# Reading a nanobody interface on an Acinetobacter DUF4864 protein

The target is a DUF4864 domain-containing protein from Acinetobacter, possibly just one domain of it. Its site combines a face of strands, mixing hydrophobic and charged side chains, with neighboring helices and loops.

Target sequence: MIAASAQQNSKSAILFEALIDRNSEKIMALVEPNVRAAFLQNPDALNHVYGILPNYFLDQAEIVAVAQIDEQSAGEITKIDYAYIYPEEIVLLSVVYQGHEGGDDVVGLWVDVQHSTSS

Starting nanobody: QVQLVESGGGLVRPGGSLRLSCAASGSTYSINAMGWYRQAPGKQRELVARINFVGITKYADSVKGRFTISRDNAKNAVYLQMNSLKPEDTAVYYCNAEGLYPFGGHYWGQGTQVTVSS

Structure prediction before any mutation:
Amino acid sequence: MIAASAQQNSKSAILFEALIDRNSEKIMALVEPNVRAAFLQNPDALNHVYGILPNYFLDQAEIVAVAQIDEQSAGEITKIDYAYIYPEEIVLLSVVYQGHEGGDDVVGLWVDVQHSTSS
Amino acid sequence: QVQLVESGGGLVRPGGSLRLSCAASGSTYSINAMGWYRQAPGKQRELVARINFVGITKYADSVKGRFTISRDNAKNAVYLQMNSLKPEDTAVYYCNAEGLYPFGGHYWGQGTQVTVSS
């Protein structure tokens, strides 16, 4: 079974806390230059995420999936999917790390929020 | 980079059914949600159905109970089963994929026409 490294899980939690805190400066410091450049080219991307995120941090995440991918343009990457389960919603966080060796260089990020309602 | 290829549109009578398909290719690891939007003449493009990587769906109120979105993760494909079609469902339907890199990006297909008419 592929597993996330302790280093990766720790960084993902720090990144999630920075997102919950709406701390753009800290988020920028936690990601690699290509992700940072994408945020600078589209500064409203973080504002959208801030508009959907809950207002308090949960320090307990469920790991939904871990995948090691060998992608032509990005090379070796590790994608980790987390779920933070709040009383009325689920926050889904995907973090992509460079390499297959458990490193914590963040090269991808995705956030979604699912409310507890009928589909 | 992600490319989306749609199929399945056409002309159908009211009460009929159509199944739309969309296949993603390229850097598909970056796709965490896929869906369908539609645009009728003179109207804004609107969400019809969306499914994320864990299988959670969202539907427009106007299609709930009639349309079903599904995803085949192995094929990086999304499908929209449209039943009990009404004239107000007439629109161009666009496949959409939400990319994880760069943050918040969307990829769009070229659209497929669905016409519901007697």

All structures and binding effects here are computed, not measured. Numbering is sequential along each chain rather than by an antibody scheme. Edits always name nanobody residues, and each mutant is compared with the incumbent, the best design so far.

## Y29K + R50Y + V54F

In CDR1, Y29 rests against target I69, E71 and I77. In CDR2, R50 forms a salt bridge with target D112, and V54 grazes target V64 and L92. What happens when all three change?

Result: Predicted affinity decreases, and the mutant cannot be placed reliably. Losing the salt bridge may contribute, but no edit is isolated.

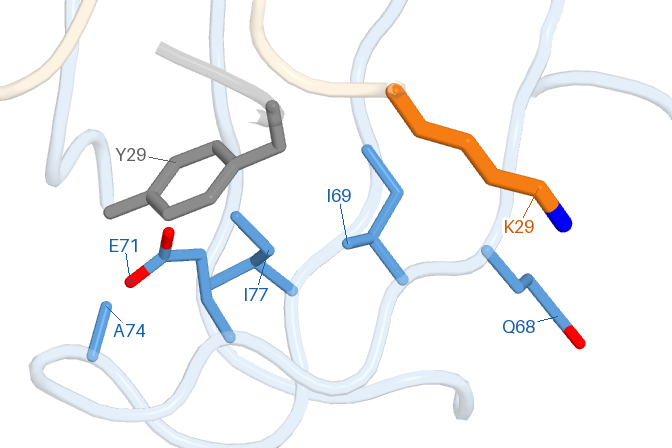
Y29K near target I69, E71 and I77, with the old side chain gray, the new one orange and target residues blue. Dashes in these pictures mark polar contacts in a single prediction; the text goes by what most predictions agree on, which may be fewer bonds.

## L100I + F103H

In CDR3, L100 touches target K79, V96, L109 and W110, while F103 nestles among target F39, A45, L46, V49 and L109. How do a leucine isomer and a more polar ring fare?

Result: The pair is predicted to boost binding and is kept. I100 adds target G108, H103 has no lasting contact, and CDR1 gains target S73 and A74. Binder Y101 moves beside target F39 and A45, perhaps compensating for the phenylalanine.

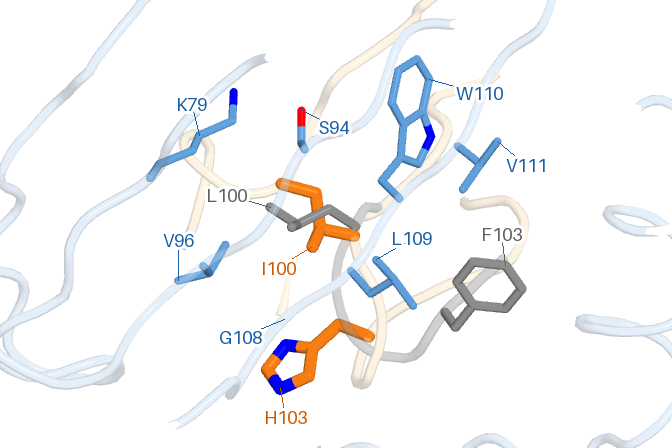
L100I + F103H with target K79, V96, L109 and W110.

## Y29S + R50Y

Y29 now covers target I69, E71, A74 and I77, and R50 still pairs with target D112. What do serine and tyrosine do here?

Result: The modelled interaction gets much weaker, with no dependable binding geometry. Lost ring packing, lost charge or both could be responsible.

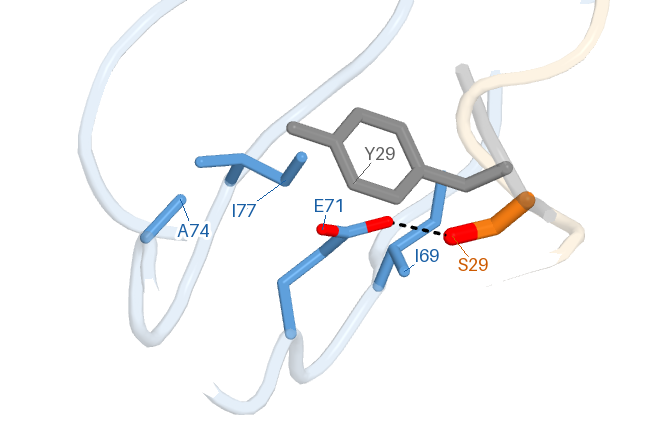
Y29S beside target I69, E71, A74 and I77.

## F53V + Y101F

F53 in CDR2 contacts target D81, L92 and W110. Y101 meets target F39 and A45 and hydrogen-bonds to target L109, backbone to backbone. What if one shrinks and the other loses its hydroxyl?

Result: Predicted affinity is about unchanged, so the incumbent stays. V53 retains only target W110, while F101 adds target V35 and A38. Loss and gain may cancel.

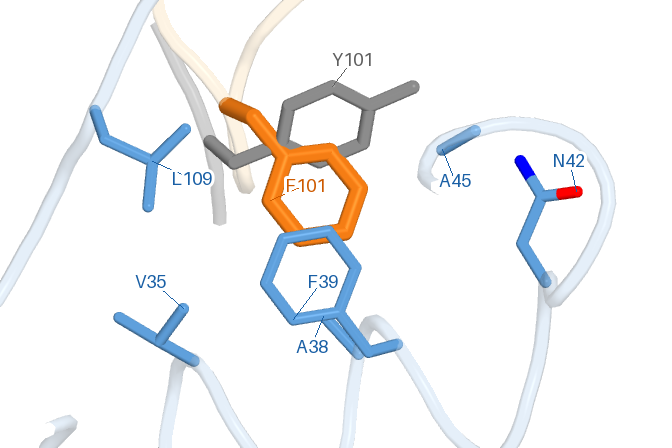
Y101F among target V35, A38, F39 and A45.

## I56F

I56 in CDR2 leans on target Q114. How does an aromatic ring compare?

Result: I56F is computed to be favorable and joins the incumbent. F56 keeps target Q114 and reaches I90 and L92, probably covering hydrophobic surface that isoleucine cannot.

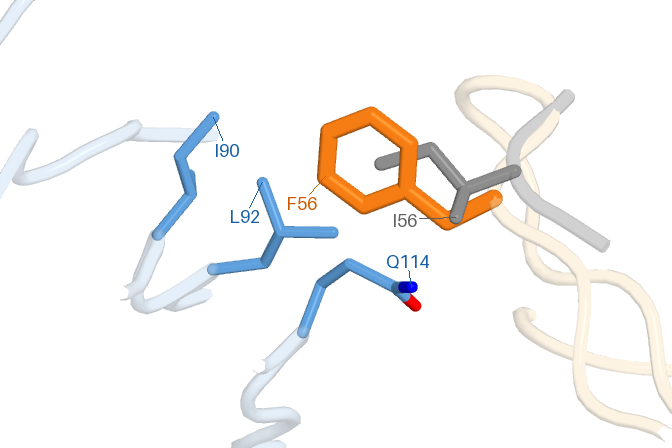
I56F with target I90, L92 and Q114.

## N52V + V54I

In CDR2, N52 hydrogen-bonds to target D112, and V54 sits against target L92. What follows from making both more hydrophobic?

Result: The mutant comes out ahead in the prediction, and both edits carry forward. V52 gives up the hydrogen bond and only brushes target L92, W110, D112 and Q114, while I54 stays on L92. These contacts do not explain the gain.

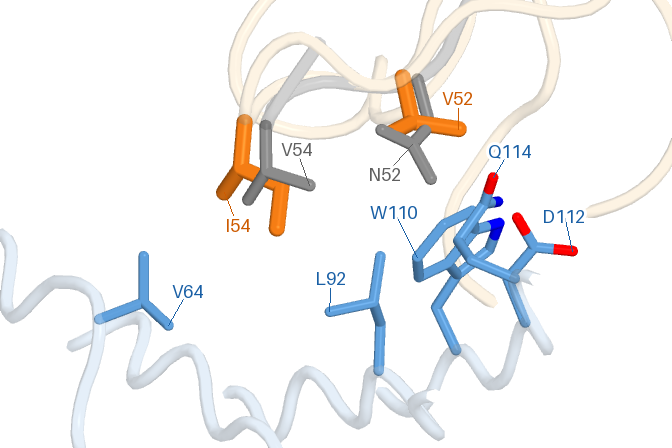
N52V + V54I near target L92, W110 and D112.

## Y29M + G99I + H103F

Y29 spans target I69, E71, A74 and I77. In CDR3, G99 skims target W110 and H103 has no steady partner. Where do three nonpolar replacements lead?

Result: Predicted affinity increases, making this the incumbent. F103 regains target F39, A45, L46, V49 and L109, M29 keeps only I69, and I99 still just skims W110. New hydrogen bonds join binder S30 to target E71, binder E98 to target W110, and the backbones of binder I100 and target L109. Binder Y101 now lies by target E71. Refilling the hydrophobic patch plausibly helps, though the edits cannot be separated.

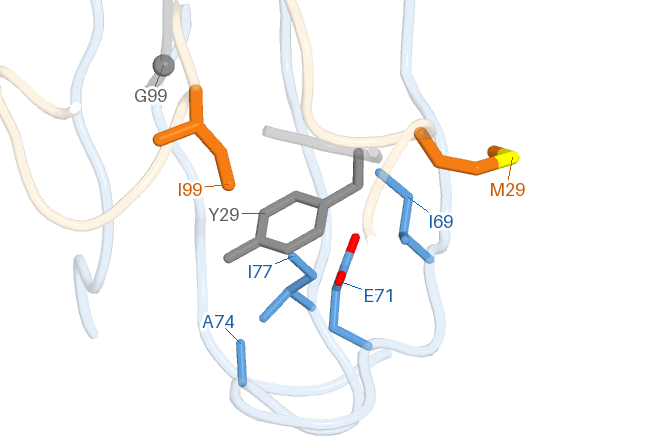
Y29M + G99I, with target I69, E71, A74 and I77.

## E98F

E98 in CDR3 hydrogen-bonds to target W110. What if a ring faces the tryptophan instead?

Result: E98F is predicted to diminish binding sharply, and the complex becomes uncertain. Phenylalanine cannot accept that hydrogen bond, and its bulk may also disturb the loop.

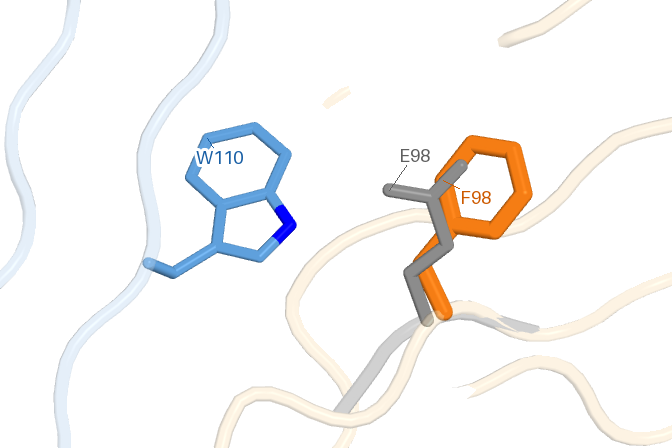
E98F beside target W110.

## I54F + I100N

I54 touches target L92. I100 contacts target K79 and V96 and bonds to the L109 backbone. How do a larger residue at 54 and a polar one at 100 perform?

Result: The mutant falls far behind in the prediction. F54 adds target V64 and D81, and N100 keeps the same partners, but binder F53 loses target D81 and W110, and binder Y101 its bond to target E71. F54 may crowd its neighbor, or the amide may suit target V96 poorly.

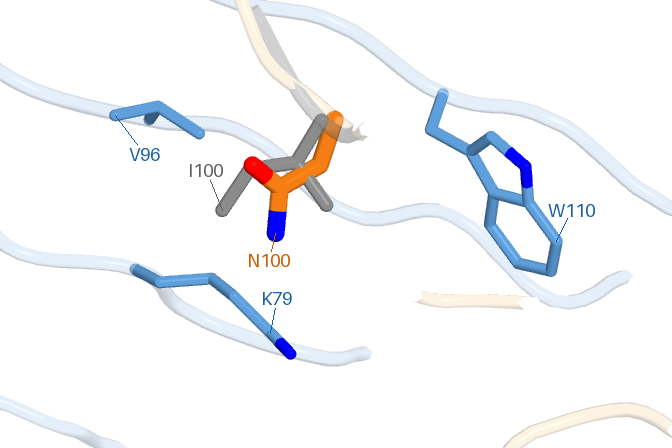
I100N with target K79, V96 and W110.

## I99W

I99 makes only glancing contact with target W110. What does tryptophan change?

Result: The modelled interaction gets weaker. W99 hardly engages the target either, while binder Y101 leaves target E71 and I77 for V107. The bulk seemingly rearranges CDR3.

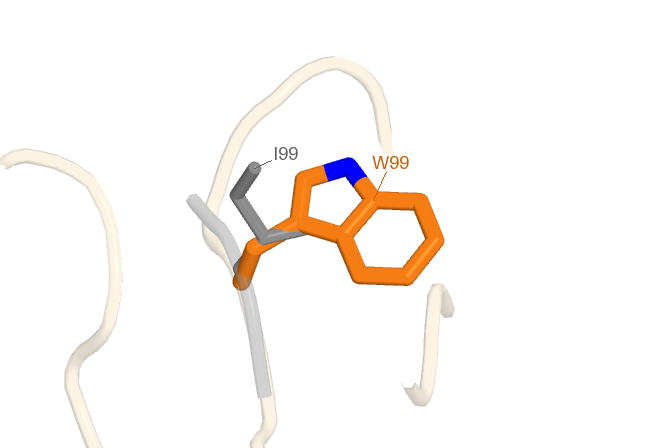
I99W, with no target residue close enough to draw.

## S27R + S30L

Both CDR1 serines hydrogen-bond to target E71. How do arginine and leucine serve beside this acid?

Result: Predicted affinity decreases steeply. R27 finds no stable partner despite its complementary charge, L30 only grazes target I69, E71 and I77, and binder Y101 also loses its E71 bond. Small hydroxyl groups probably fit this spot better.

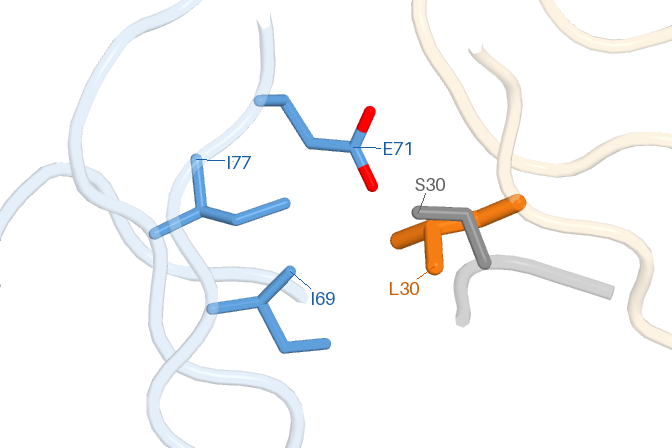
S30L near target I69, E71 and I77.

## N32V + I100A

N32 in CDR1 hydrogen-bonds to target K79 and S94 and lies against W110. I100 touches target K79 and V96. What comes of removing the amide and trimming the isoleucine?

Result: The pair is computed to be unfavorable. V32 holds only target W110, A100 keeps only its backbone bond to target L109, and binder Y101 slips off target E71 and I77. Either lost hydrogen bonds or lost packing could account for it.

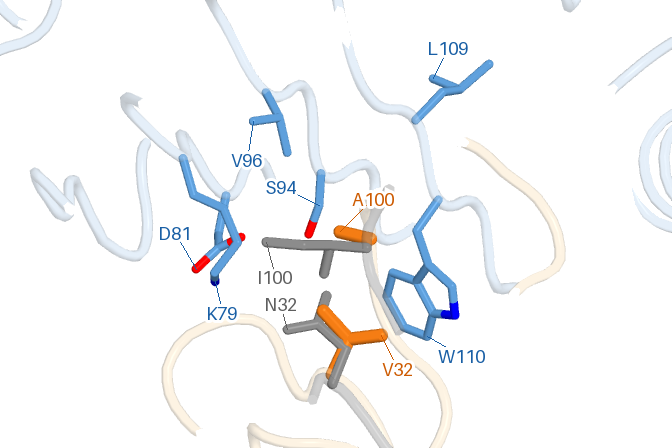
N32V + I100A with target K79, S94, V96 and W110.

## Y101H

Y101 hydrogen-bonds to target E71 and S73 and rests on E71, A74 and I77. What difference does histidine make?

Result: The prediction is essentially level, and Y101 stays. H101 touches those residues only lightly, along with target V107 and G108, suggesting that the tyrosine's contacts are dispensable.

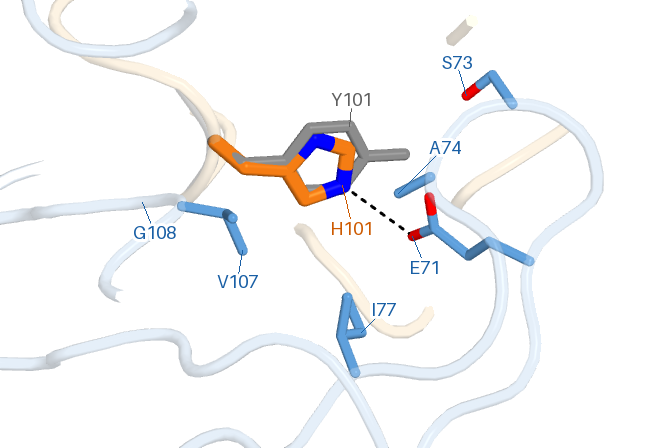
Y101H near target E71, S73, A74 and I77.

## V52R

V52 now sits against target W110, near the acidic D112. What happens with a positive charge here?

Result: V52R is predicted to diminish binding greatly, leaving no trustworthy pose. Arginine may be too long for this space, or may repel binder R50.

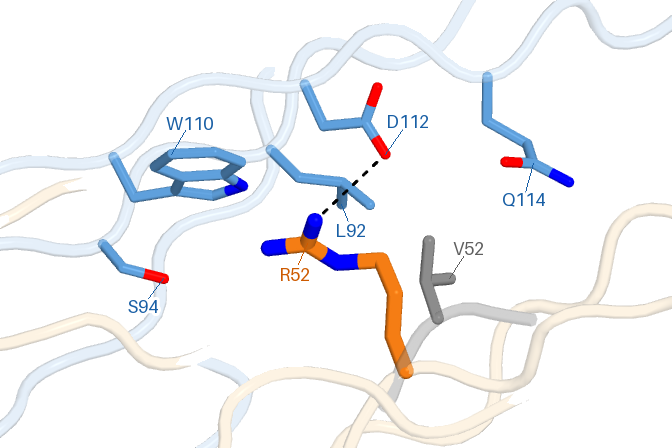
V52R with target L92, W110 and D112.

## F103Y

F103 lies among target F39, A45, L46, V49 and L109. What does an added hydroxyl do?

Result: The modelled interaction gets far weaker. Y103 loses target L46 and V49, and binder S30 and Y101 lose their bonds to target E71. The hydroxyl likely keeps the ring from seating fully in this nonpolar patch.

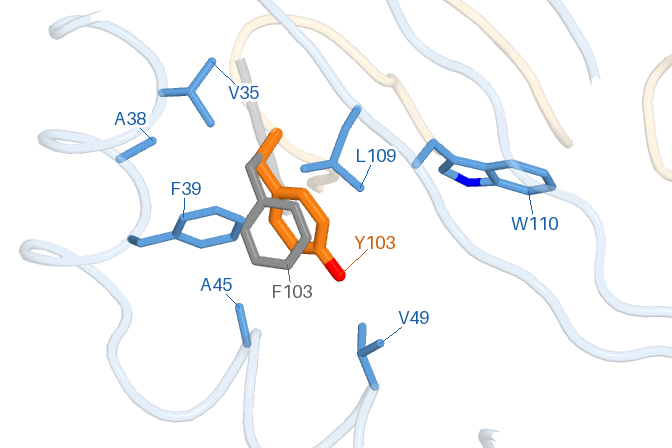
F103Y among target F39, A45, V49 and L109.

## Y101R + F103P

Y101 engages the target loop around E71, and F103 the helical patch around target F39. How does CDR3 respond to replacing both rings?

Result: The mutant comes out well behind in the prediction, with no credible placement. Proline probably cannot fill the patch and may bend the loop, though arginine could share the blame.

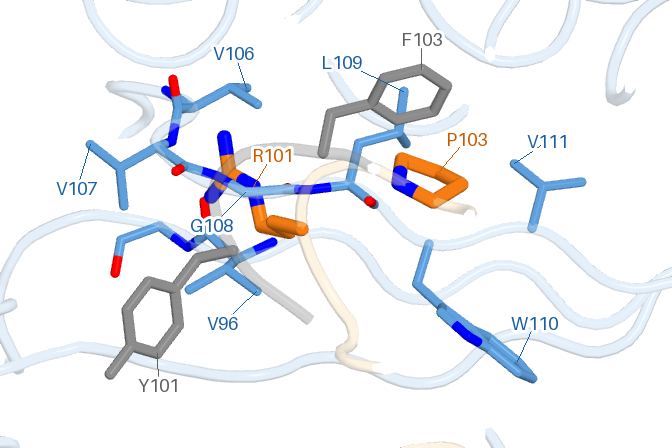
Y101R + F103P overlaid on the incumbent's pose, near target V107, L109 and W110.

## R50Y

R50 makes its salt bridge to target D112. What is the effect of tyrosine alone?

Result: R50Y is computed to be strongly unfavorable. Y50 has no persistent contact, and binder S27 and S30 lose target E71, despite extra packing elsewhere. The salt bridge appears to anchor the pose, which may also explain the earlier R50Y mutants.

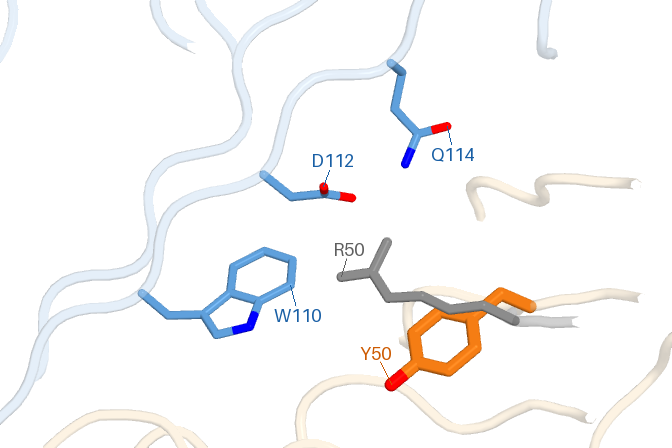
R50Y near target W110, D112 and Q114.

## The resulting design

The overall best carries Y29M + N52V + V54I + I56F + G99I + L100I, with F103 restored. It is predicted to bind far better than the start, through a confidently modelled interface.

Its sequence: QVQLVESGGGLVRPGGSLRLSCAASGSTMSINAMGWYRQAPGKQRELVARIVFIGFTKYADSVKGRFTISRDNAKNAVYLQMNSLKPEDTAVYYCNAEIIYPFGGHYWGQGTQVTVSS

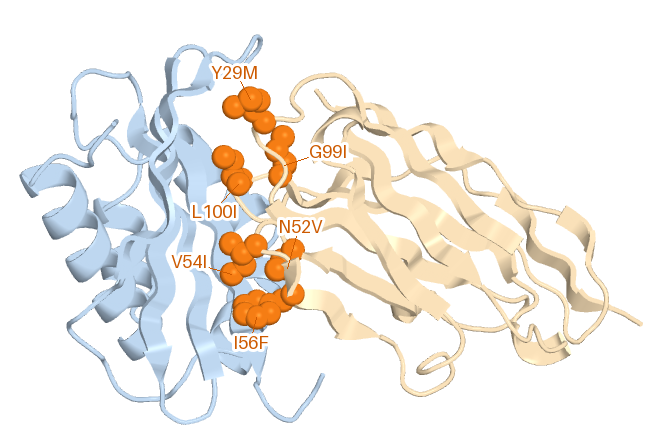
The whole final complex, target pale blue and nanobody pale orange, with side chains that differ from the start as orange spheres.

## What this target wants

Single edits give the firmest guidance. The predictions favor arginine at binder 50 for target D112, glutamate at 98 for target W110, and phenylalanine at 56 for target I90 and Q114. In the final pose they favor phenylalanine at 103 for the patch around target F39, although an earlier arrangement accommodates histidine.

Combined edits suggest keeping serines at 27 and 30 for target E71, asparagine at 32 for target K79 and S94, and mid-sized aliphatic residues at 52, 54 and 100. Position 101 tolerates tyrosine or histidine.

The predictions disfavor tyrosine at 50 or 103, arginine at 52, phenylalanine at 98 and tryptophan at 99. Added bulk looks useful where it reaches hydrophobic target surface without displacing neighbors or polar anchors.